Nanobody mutants against a Flavobacteriaceae phosphopantetheinyl transferase

The target is a 4'-phosphopantetheinyl transferase family protein from Flavobacteriaceae, possibly one domain of it. Enzymes of this family attach the phosphopantetheine arm to carrier proteins.

Target sequence: MPLYKTIKPNSYTSIFVWKIEESFDELLENTPLTERSENRLLSMKSELHQRGFLSVRHLLKAAGYNDFDLYYTDNGKPHLKDGNHISITHSFTFSALIISDIEVGIDIEKNREKIKIIQHKFVNFERGFIHEDDD

The binder is a nanobody, a single antibody domain that reaches its target mainly through three loops, CDR1 to CDR3. Residues are numbered sequentially along each chain, not by an antibody scheme.

Starting binder sequence: QVQLQESGGGLVQAGGSLRLSCAASGIIISKVILAWYRQTPGKQRERIAIITRGGITDYVDSVKGRFTISRDDAKNTMYLQMNSLIPEDTAVYYCNLLRHSRYDVTTFWGRGTQVTVSS

Structures and binding effects alike are computed, not measured, and they may be wrong.

The site on the target is built from helices and the loop between them. Phe24, Leu28, Leu42 and Phe68 offer greasy surface; Asp25, Glu29, Glu35, Glu38 and Asp69 bring negative charge; Asn30 to Thr34 form the connecting loop. In the starting binder, CDR1 and CDR2 lie mostly over Glu35 to Leu42, while CDR3 covers Leu28 to Leu33 and reaches Phe68 and Asp69. This binder is the first baseline. Each mutant is built on the current baseline, which changes only when a mutant is predicted to bind better.

The first mutant carries I56W in CDR2 and S101L in CDR3. When you put both into the binder, predicted affinity for the target falls sharply. In the baseline, Ile56 sits against the target's Asn39 and Leu42, while Ser101 only grazes Pro32 and Phe68. With the mutations, the model no longer settles on a way for the binder to sit. Trp is much larger than Ile, so crowding is a plausible cause, though the two mutations are not separated. The baseline stays.

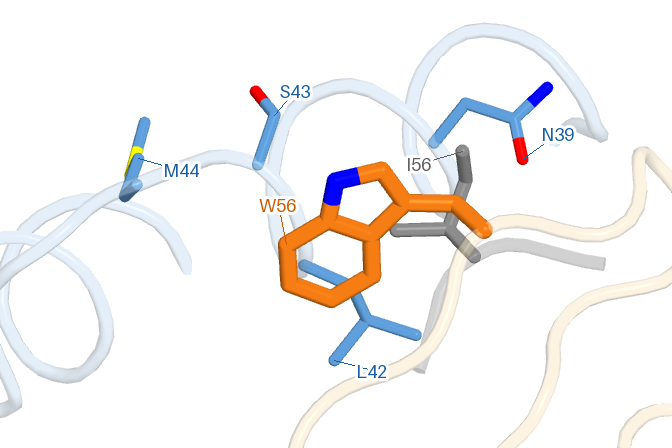
Close-up of I56W, with the old side chain in gray, the new one in orange and the target's Asn39, Leu42, Ser43 and Met44 in blue. Throughout, dashed lines are the polar contacts of just the one model drawn; the description keeps to bonds found in a majority of the models.

The next mutant changes two CDR3 residues, V105L and T107A. Carrying them, the binder is expected to attach to the target far less firmly. Val105 normally nestles against the target's Glu29, Thr31 and Pro32, and Thr107 lies at the edge of Glu29. Again the model finds no dependable placement, so there are no new contacts to compare. The larger Leu may fit poorly here, but T107A could contribute too. The baseline stays.

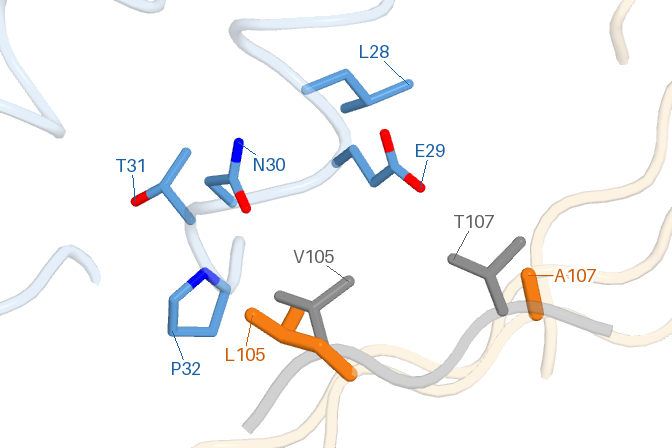
Close-up of V105L and T107A beside the target's Leu28, Glu29, Asn30, Thr31 and Pro32.

Now two CDR2 mutations, I56V and D58M. With them, the binder is predicted to bind the target more tightly. Val56 keeps the contacts of Ile56 with the target's Asn39 and Leu42. Asp58 had only brushed Gln50, whereas Met58 lies against Phe24 and Leu42. The binder's Tyr37 loses its packing on Asp25. A likely reason for the gain is that a greasy Met suits greasy neighbors better than a charged Asp does. Both mutations carry forward in the new baseline.

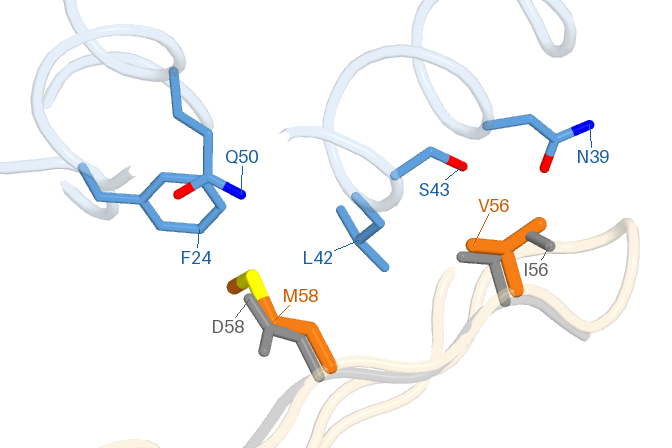
Close-up of I56V and D58M beside the target's Phe24, Asn39, Leu42, Ser43 and Gln50.

D104L and V105Q come next, side by side in CDR3. This mutant is predicted to engage the target far less strongly than the baseline does. Leu104 stays at the fringe of the target's Pro32, as Asp104 was. Gln105 gains side-chain hydrogen bonds to the backbone of Leu28, Asn30 and Thr31, but gives up Val105's packing on Thr31 and Pro32. Elsewhere, Tyr37 loses its hydrogen bond to Asp25, and His100 loses one to the backbone of Leu28. Perhaps the new polar contacts do not repay the lost greasy ones. The baseline stays.

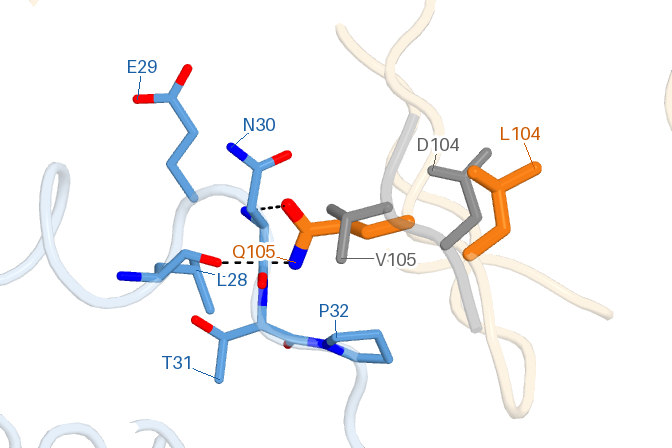
Close-up of D104L and V105Q beside the target's Leu28, Glu29, Asn30, Thr31 and Pro32.

The following mutant combines T52S in CDR2 with L98K and Y103R in CDR3. Together they make predicted binding about the same. Ser52 keeps the hydrogen bond to the target's Asn39 and the contact with Glu38, but loses Leu42. Lys98 trades Leu98's packing on Leu28 and Glu29 for a salt bridge with Glu29, as opposite charges allow. Residue 103 stays marginal. The binder's Arg53 gains contacts while Tyr37 and His100 lose some, so gains and losses may roughly cancel. The baseline stays.

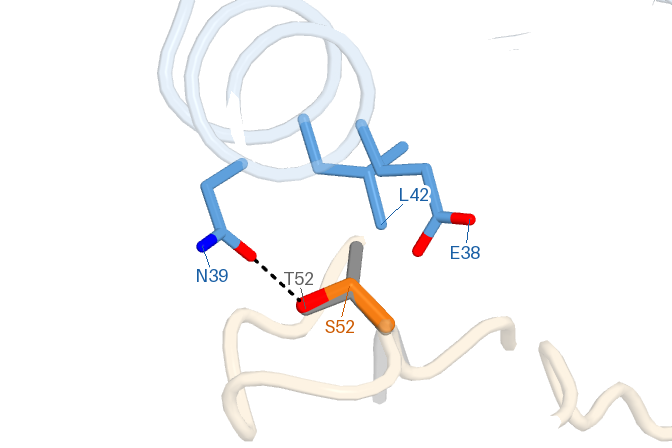
Close-up of T52S beside the target's Glu38, Asn39 and Leu42.

R53G and M58I in CDR2 are now joined by Y103R in CDR3. When you put these into the binder, predicted affinity for the target drops steeply. In the baseline, Arg53 packs on the target's Glu35 and forms a salt bridge with Glu38, Met58 covers Phe24 and Leu42, and Tyr103 is peripheral. The mutant has no reliable modelled placement. Gly has no side chain to replace Arg53's charge, which may be the main loss, though M58I could matter too. The baseline stays.

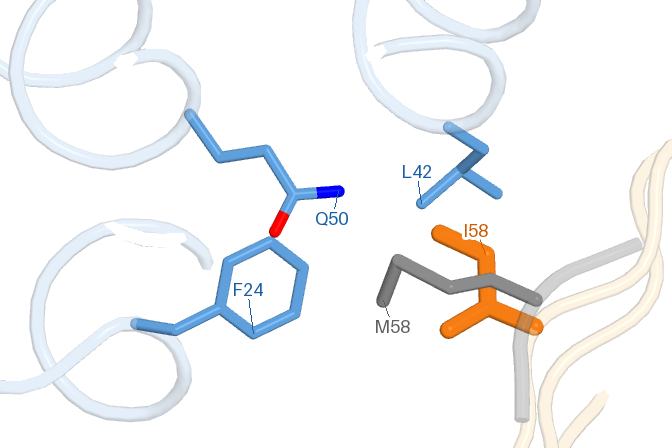
Close-up of M58I beside the target's Phe24, Leu42 and Gln50.

This mutant spans all three loops: I33L in CDR1, M58D in CDR2, and L98Q and Y103R in CDR3. Carrying them, the binder is expected to attach far less firmly. It also settles differently on the target, so contacts cannot be matched one for one. Leu33 now only skims Glu38, which Ile33 packed against. Asp58 lies on Phe68 rather than Met58's Phe24 and Leu42, Gln98 loses Leu28 and Glu29, and Arg103 hovers near Leu42 and Lys45. Putting a charged Asp where Met met greasy residues may contribute. The baseline stays.

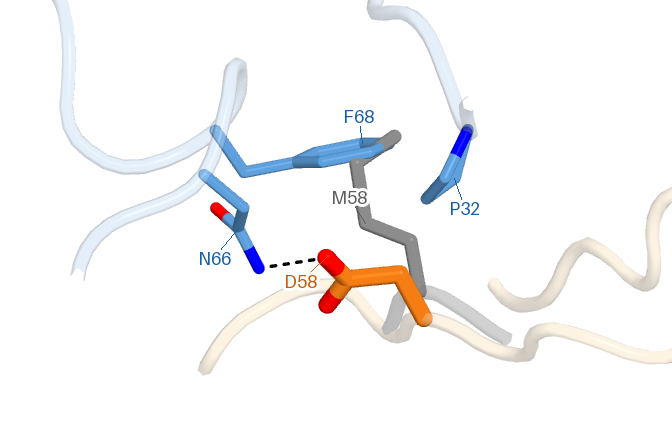
Close-up of M58D, with the old binder laid onto the new pose, beside the target's Pro32, Asn66 and Phe68.

Here the mutations are I50A and I51V in CDR2 and V105I in CDR3. With them, the binder is predicted to bind the target much less tightly. Ile50 packs on the target's Leu42; the small Ala50 scarcely reaches it. Residue 51 stays marginal, and Ile105 holds Thr31 and Pro32 but swaps Glu29 for Asn30. The binder's Met58 also loses Phe24. Shrinking residue 50 probably leaves greasy surface uncovered, although V105I is not ruled out. The baseline stays.

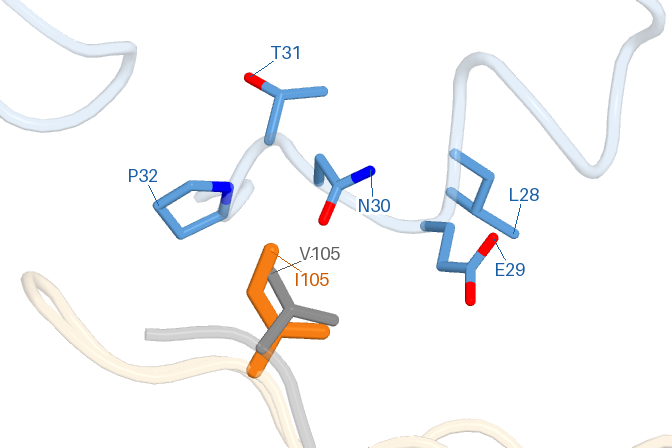
Close-up of V105I beside the target's Leu28, Glu29, Asn30, Thr31 and Pro32.

R102V and V105Y both fall in CDR3. This mutant is predicted to engage the target far less strongly than the baseline does. Arg102 packs on the target's Phe68, forms a salt bridge with Asp69 and uses its own backbone to hydrogen-bond Asn66; Val105 rests on Glu29, Thr31 and Pro32. With both changed, the modelled binder has no settled position. Val cannot replace Arg's charge opposite Asp69, a likely part of the loss, while the bulk of Tyr105 remains a second suspect. The baseline stays.

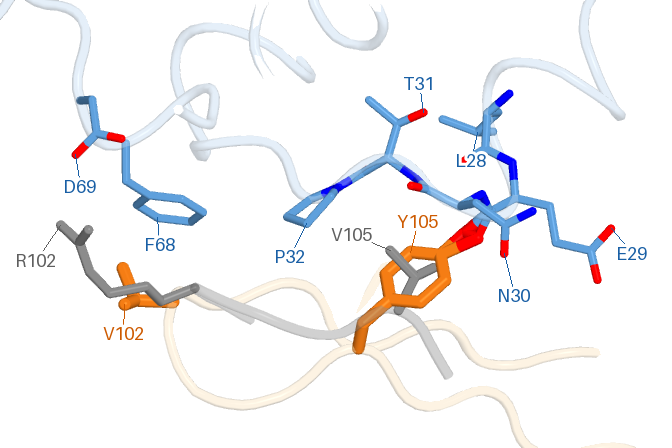
Close-up of R102V and V105Y beside the target's Leu28 to Pro32, Phe68 and Asp69.

I33F in CDR1 is paired with R53S in CDR2. Together they make predicted binding far weaker. Phe33 touches more of the target than Ile33 did, adding Leu28 and Leu42 to Glu38. Ser53, however, merely grazes Glu35 and Glu38, and the salt bridge with Glu38 is gone. The binder's His100 also loses its hydrogen bond to Glu38. The missing positive charge at residue 53 is a reasonable explanation, but I33F came with it. The baseline stays.

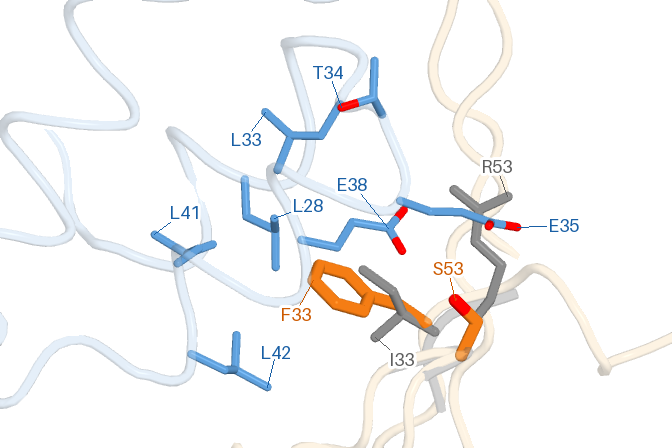
Close-up of I33F and R53S beside the target's Leu28, Leu33, Thr34, Glu35, Glu38, Leu41 and Leu42.

R102M and V105T return to two CDR3 positions. When you put them into the binder, predicted affinity for the target falls sharply. Met102 still packs on the target's Phe68, but the salt bridge with Asp69 and the backbone hydrogen bond to Asn66 disappear. Thr105 keeps Thr31 and Pro32, exchanging Glu29 for Asn30. His100 shifts its hydrogen bonds along the target's loop and no longer packs on Pro32. Losing the charge pair with Asp69 may explain much of this, though the share of each mutation is unknown. The baseline stays.

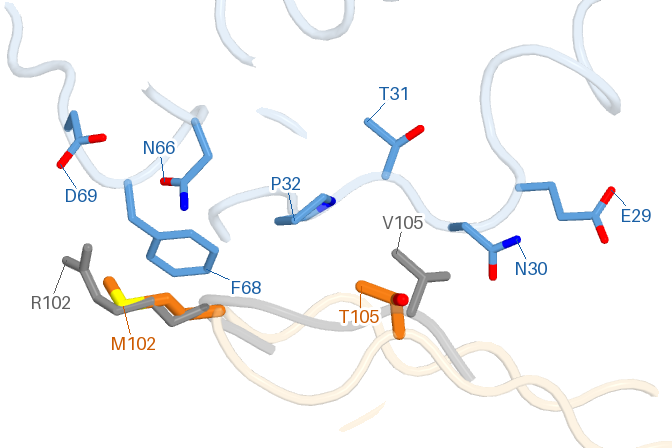
Close-up of R102M and V105T beside the target's Glu29 to Pro32, Asn66, Phe68 and Asp69.

Four mutations arrive together: I33L in CDR1, T52S in CDR2, and L98R and S101L in CDR3. Carrying them, the binder is expected to attach to the target more firmly. Leu33 still packs on Glu38, Ser52 keeps Glu38 and its hydrogen bond to Asn39, and Leu101 stays marginal. Arg98 holds on to Leu28 and adds a side-chain hydrogen bond to the backbone of Glu29. The binder's Arg53 gains hydrogen bonds to Leu33 and Glu38, while Tyr37 and His100 lose some. The added polar contacts may help, but no single mutation can claim the gain. All four carry forward in the new baseline.

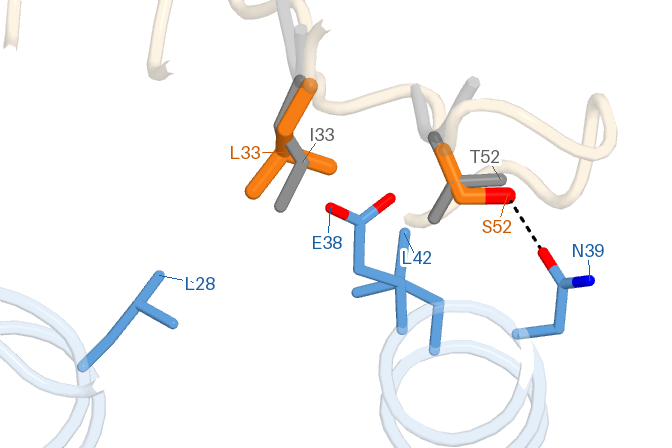
Close-up of I33L and T52S beside the target's Leu28, Glu38, Asn39 and Leu42.

Next come I29V in CDR1, I50L in CDR2 and H100M in CDR3. With them, the binder is predicted to bind the target more tightly. Residue 29 has no lasting contact before or after. Leu50 covers the target's Phe24 as well as Leu42. Met100 gives up His100's hydrogen bonds and its contact with Glu38, yet keeps Pro32 and Leu33. Arg98 loses its hydrogen bond to Glu29, while Arg53 gains one to the backbone of Thr34. Better greasy coverage is a plausible reason, without crediting one mutation. All three carry forward in the new baseline.

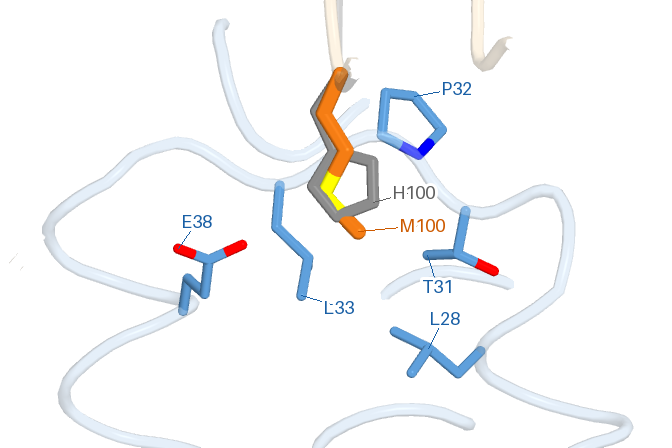
Close-up of H100M beside the target's Leu28, Thr31, Pro32, Leu33 and Glu38.

L33S in CDR1 is tried with R53W in CDR2. This mutant is predicted to engage the target far less strongly than the baseline does. Ser33 replaces Leu33's packing on Glu38 with a hydrogen bond. Trp53 still packs on Glu35, but loses Arg53's salt bridge with Glu38 and its hydrogen bonds to Leu33, Thr34 and Glu38. Trp is large but uncharged, so it cannot restore that charge pairing, a likely cause of the fall alongside whatever L33S does. The baseline stays.

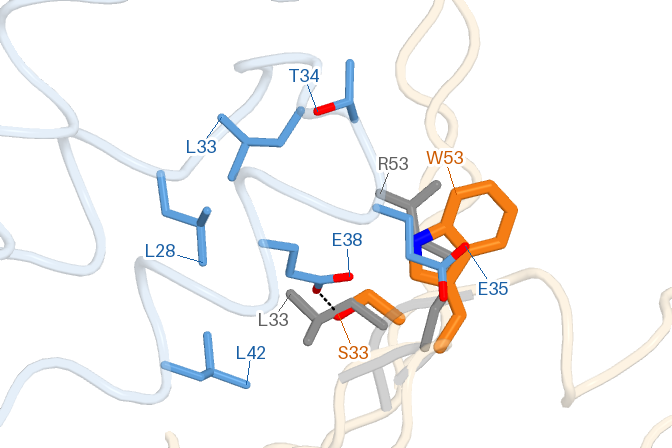
Close-up of L33S and R53W beside the target's Leu28, Leu33, Thr34, Glu35, Glu38 and Leu42.

R98F and L101P alter CDR3. Together they make predicted binding weaker, plainly but not drastically. Phe98 still packs on the target's Leu28, as Arg98 did, and Pro101 remains at the edge of Pro32 and Phe68. The binder's Leu33 and Met100 even gain contact with Leu28, and Tyr37 regains a hydrogen bond to Asp25. These contacts do not explain the decline. The baseline stays.

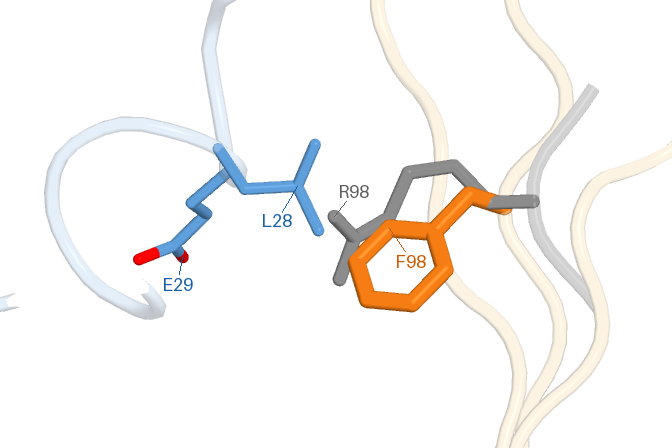
Close-up of R98F beside the target's Leu28 and Glu29.

I51L and V56I are both in CDR2. When you put them into the binder, predicted affinity for the target holds about level. Leu51 remains marginal near Leu42, as Ile51 was. Ile56 keeps Asn39 and Leu42 but drops Val56's contact with Ser43. Swapping one modest greasy side chain for another probably changes little here. The baseline stays.

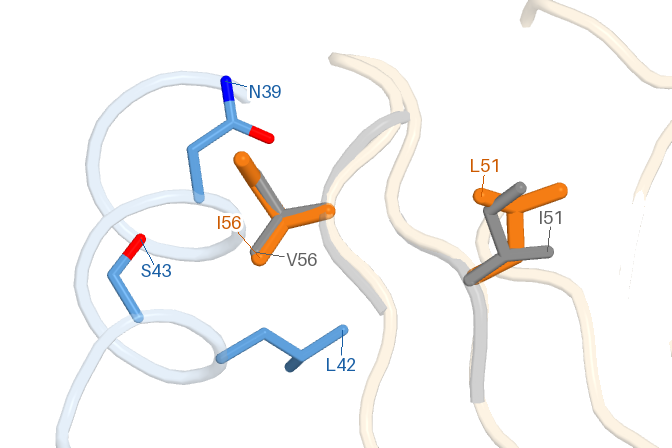
Close-up of I51L and V56I beside the target's Asn39, Leu42 and Ser43.

L33T in CDR1, S52N in CDR2 and L101Y in CDR3 form the next mutant. Carrying them, the binder is expected to attach to the target far less firmly. Thr33 keeps Glu38 and adds a hydrogen bond to it; Asn52 keeps Ser52's contacts and adds Leu42; Tyr101 is as marginal as Leu101. Yet the binder's Leu50 loses Phe24, and Arg53 loses its packing on Glu38 and its backbone hydrogen bond there. Those indirect losses may matter, but they hardly account for so large a fall. The baseline stays.

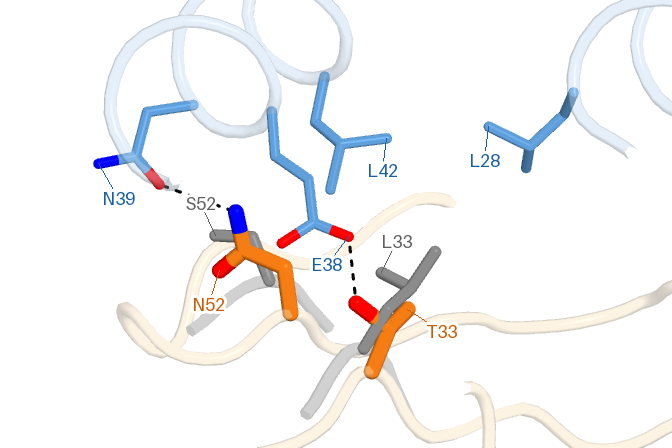
Close-up of L33T and S52N beside the target's Leu28, Glu38, Asn39 and Leu42.

Another mutant combines L33Y in CDR1 with M100W and V105F in CDR3. With them, the binder is predicted to bind the target much less tightly. The baseline has Leu33 on Glu38, Met100 on Pro32 and Leu33 of the target, and Val105 on Asn30, Thr31 and Pro32. The mutant has no trustworthy modelled placement. All three new side chains are larger and aromatic, so crowding is a fair guess, but which one matters most is unknown. The baseline stays.

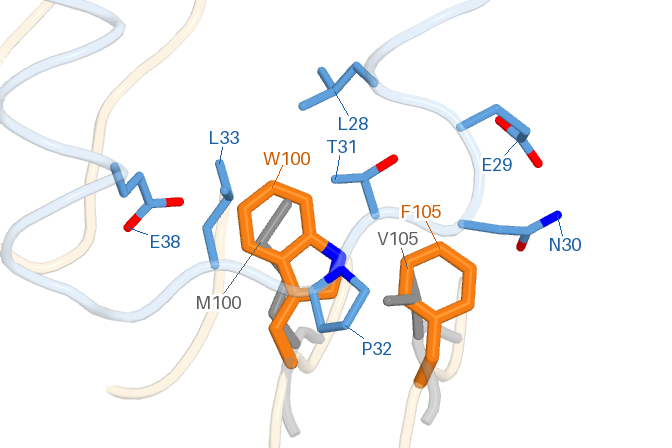
Close-up of M100W and V105F beside the target's Leu28 to Leu33 and Glu38.

The overall best is therefore the mutant that introduced I29V, I50L and H100M on top of the earlier gains. It is predicted to bind far more strongly than the starting binder.

Final binder sequence: QVQLQESGGGLVQAGGSLRLSCAASGIIVSKVLLAWYRQTPGKQRERIALISRGGVTMYVDSVKGRFTISRDDAKNTMYLQMNSLIPEDTAVYYCNLRRMLRYDVTTFWGRGTQVTVSS

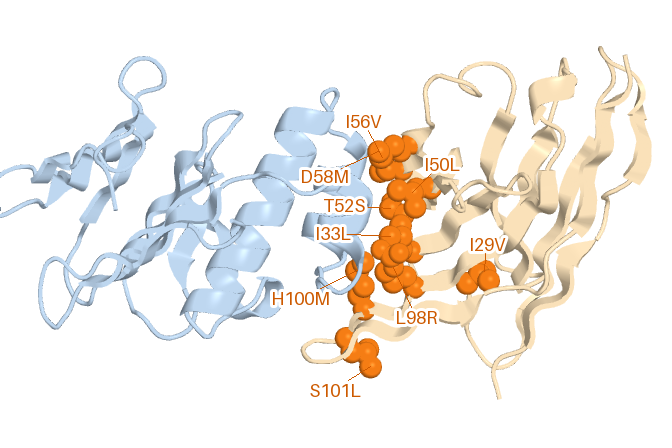
The whole final complex, with the target in pale blue, the binder in pale orange and the side chains that differ from the start as orange spheres.

What does this target want from a binder? The predictions favor positive charge at two places: Arg53, facing Glu35 and Glu38, and Arg102, facing Asp69 and Phe68. Every replacement tried at either position came with a large predicted loss, though always beside other mutations. Between them, the predictions favor greasy side chains: Leu50 and Met58 over Phe24 and Leu42, a small Val or Ile at 56, and Met100 on Pro32 and Leu33. Val105 looks worth keeping, since all six replacements accompanied large losses, but none was tested alone.

At 33, Leu sits in the best design, while Phe, Ser, Thr and Tyr all appeared in much weaker mutants. Ser52 keeps a useful hydrogen bond to Asn39. Position 98 accepts Arg, and Lys came with little change; Phe and Gln accompanied losses. The predictions advise against removing either arginine, placing Asp at 58, or adding aromatic bulk at 56, 100 or 105. Because most mutations were tested in groups, treat these as leads to separate one by one.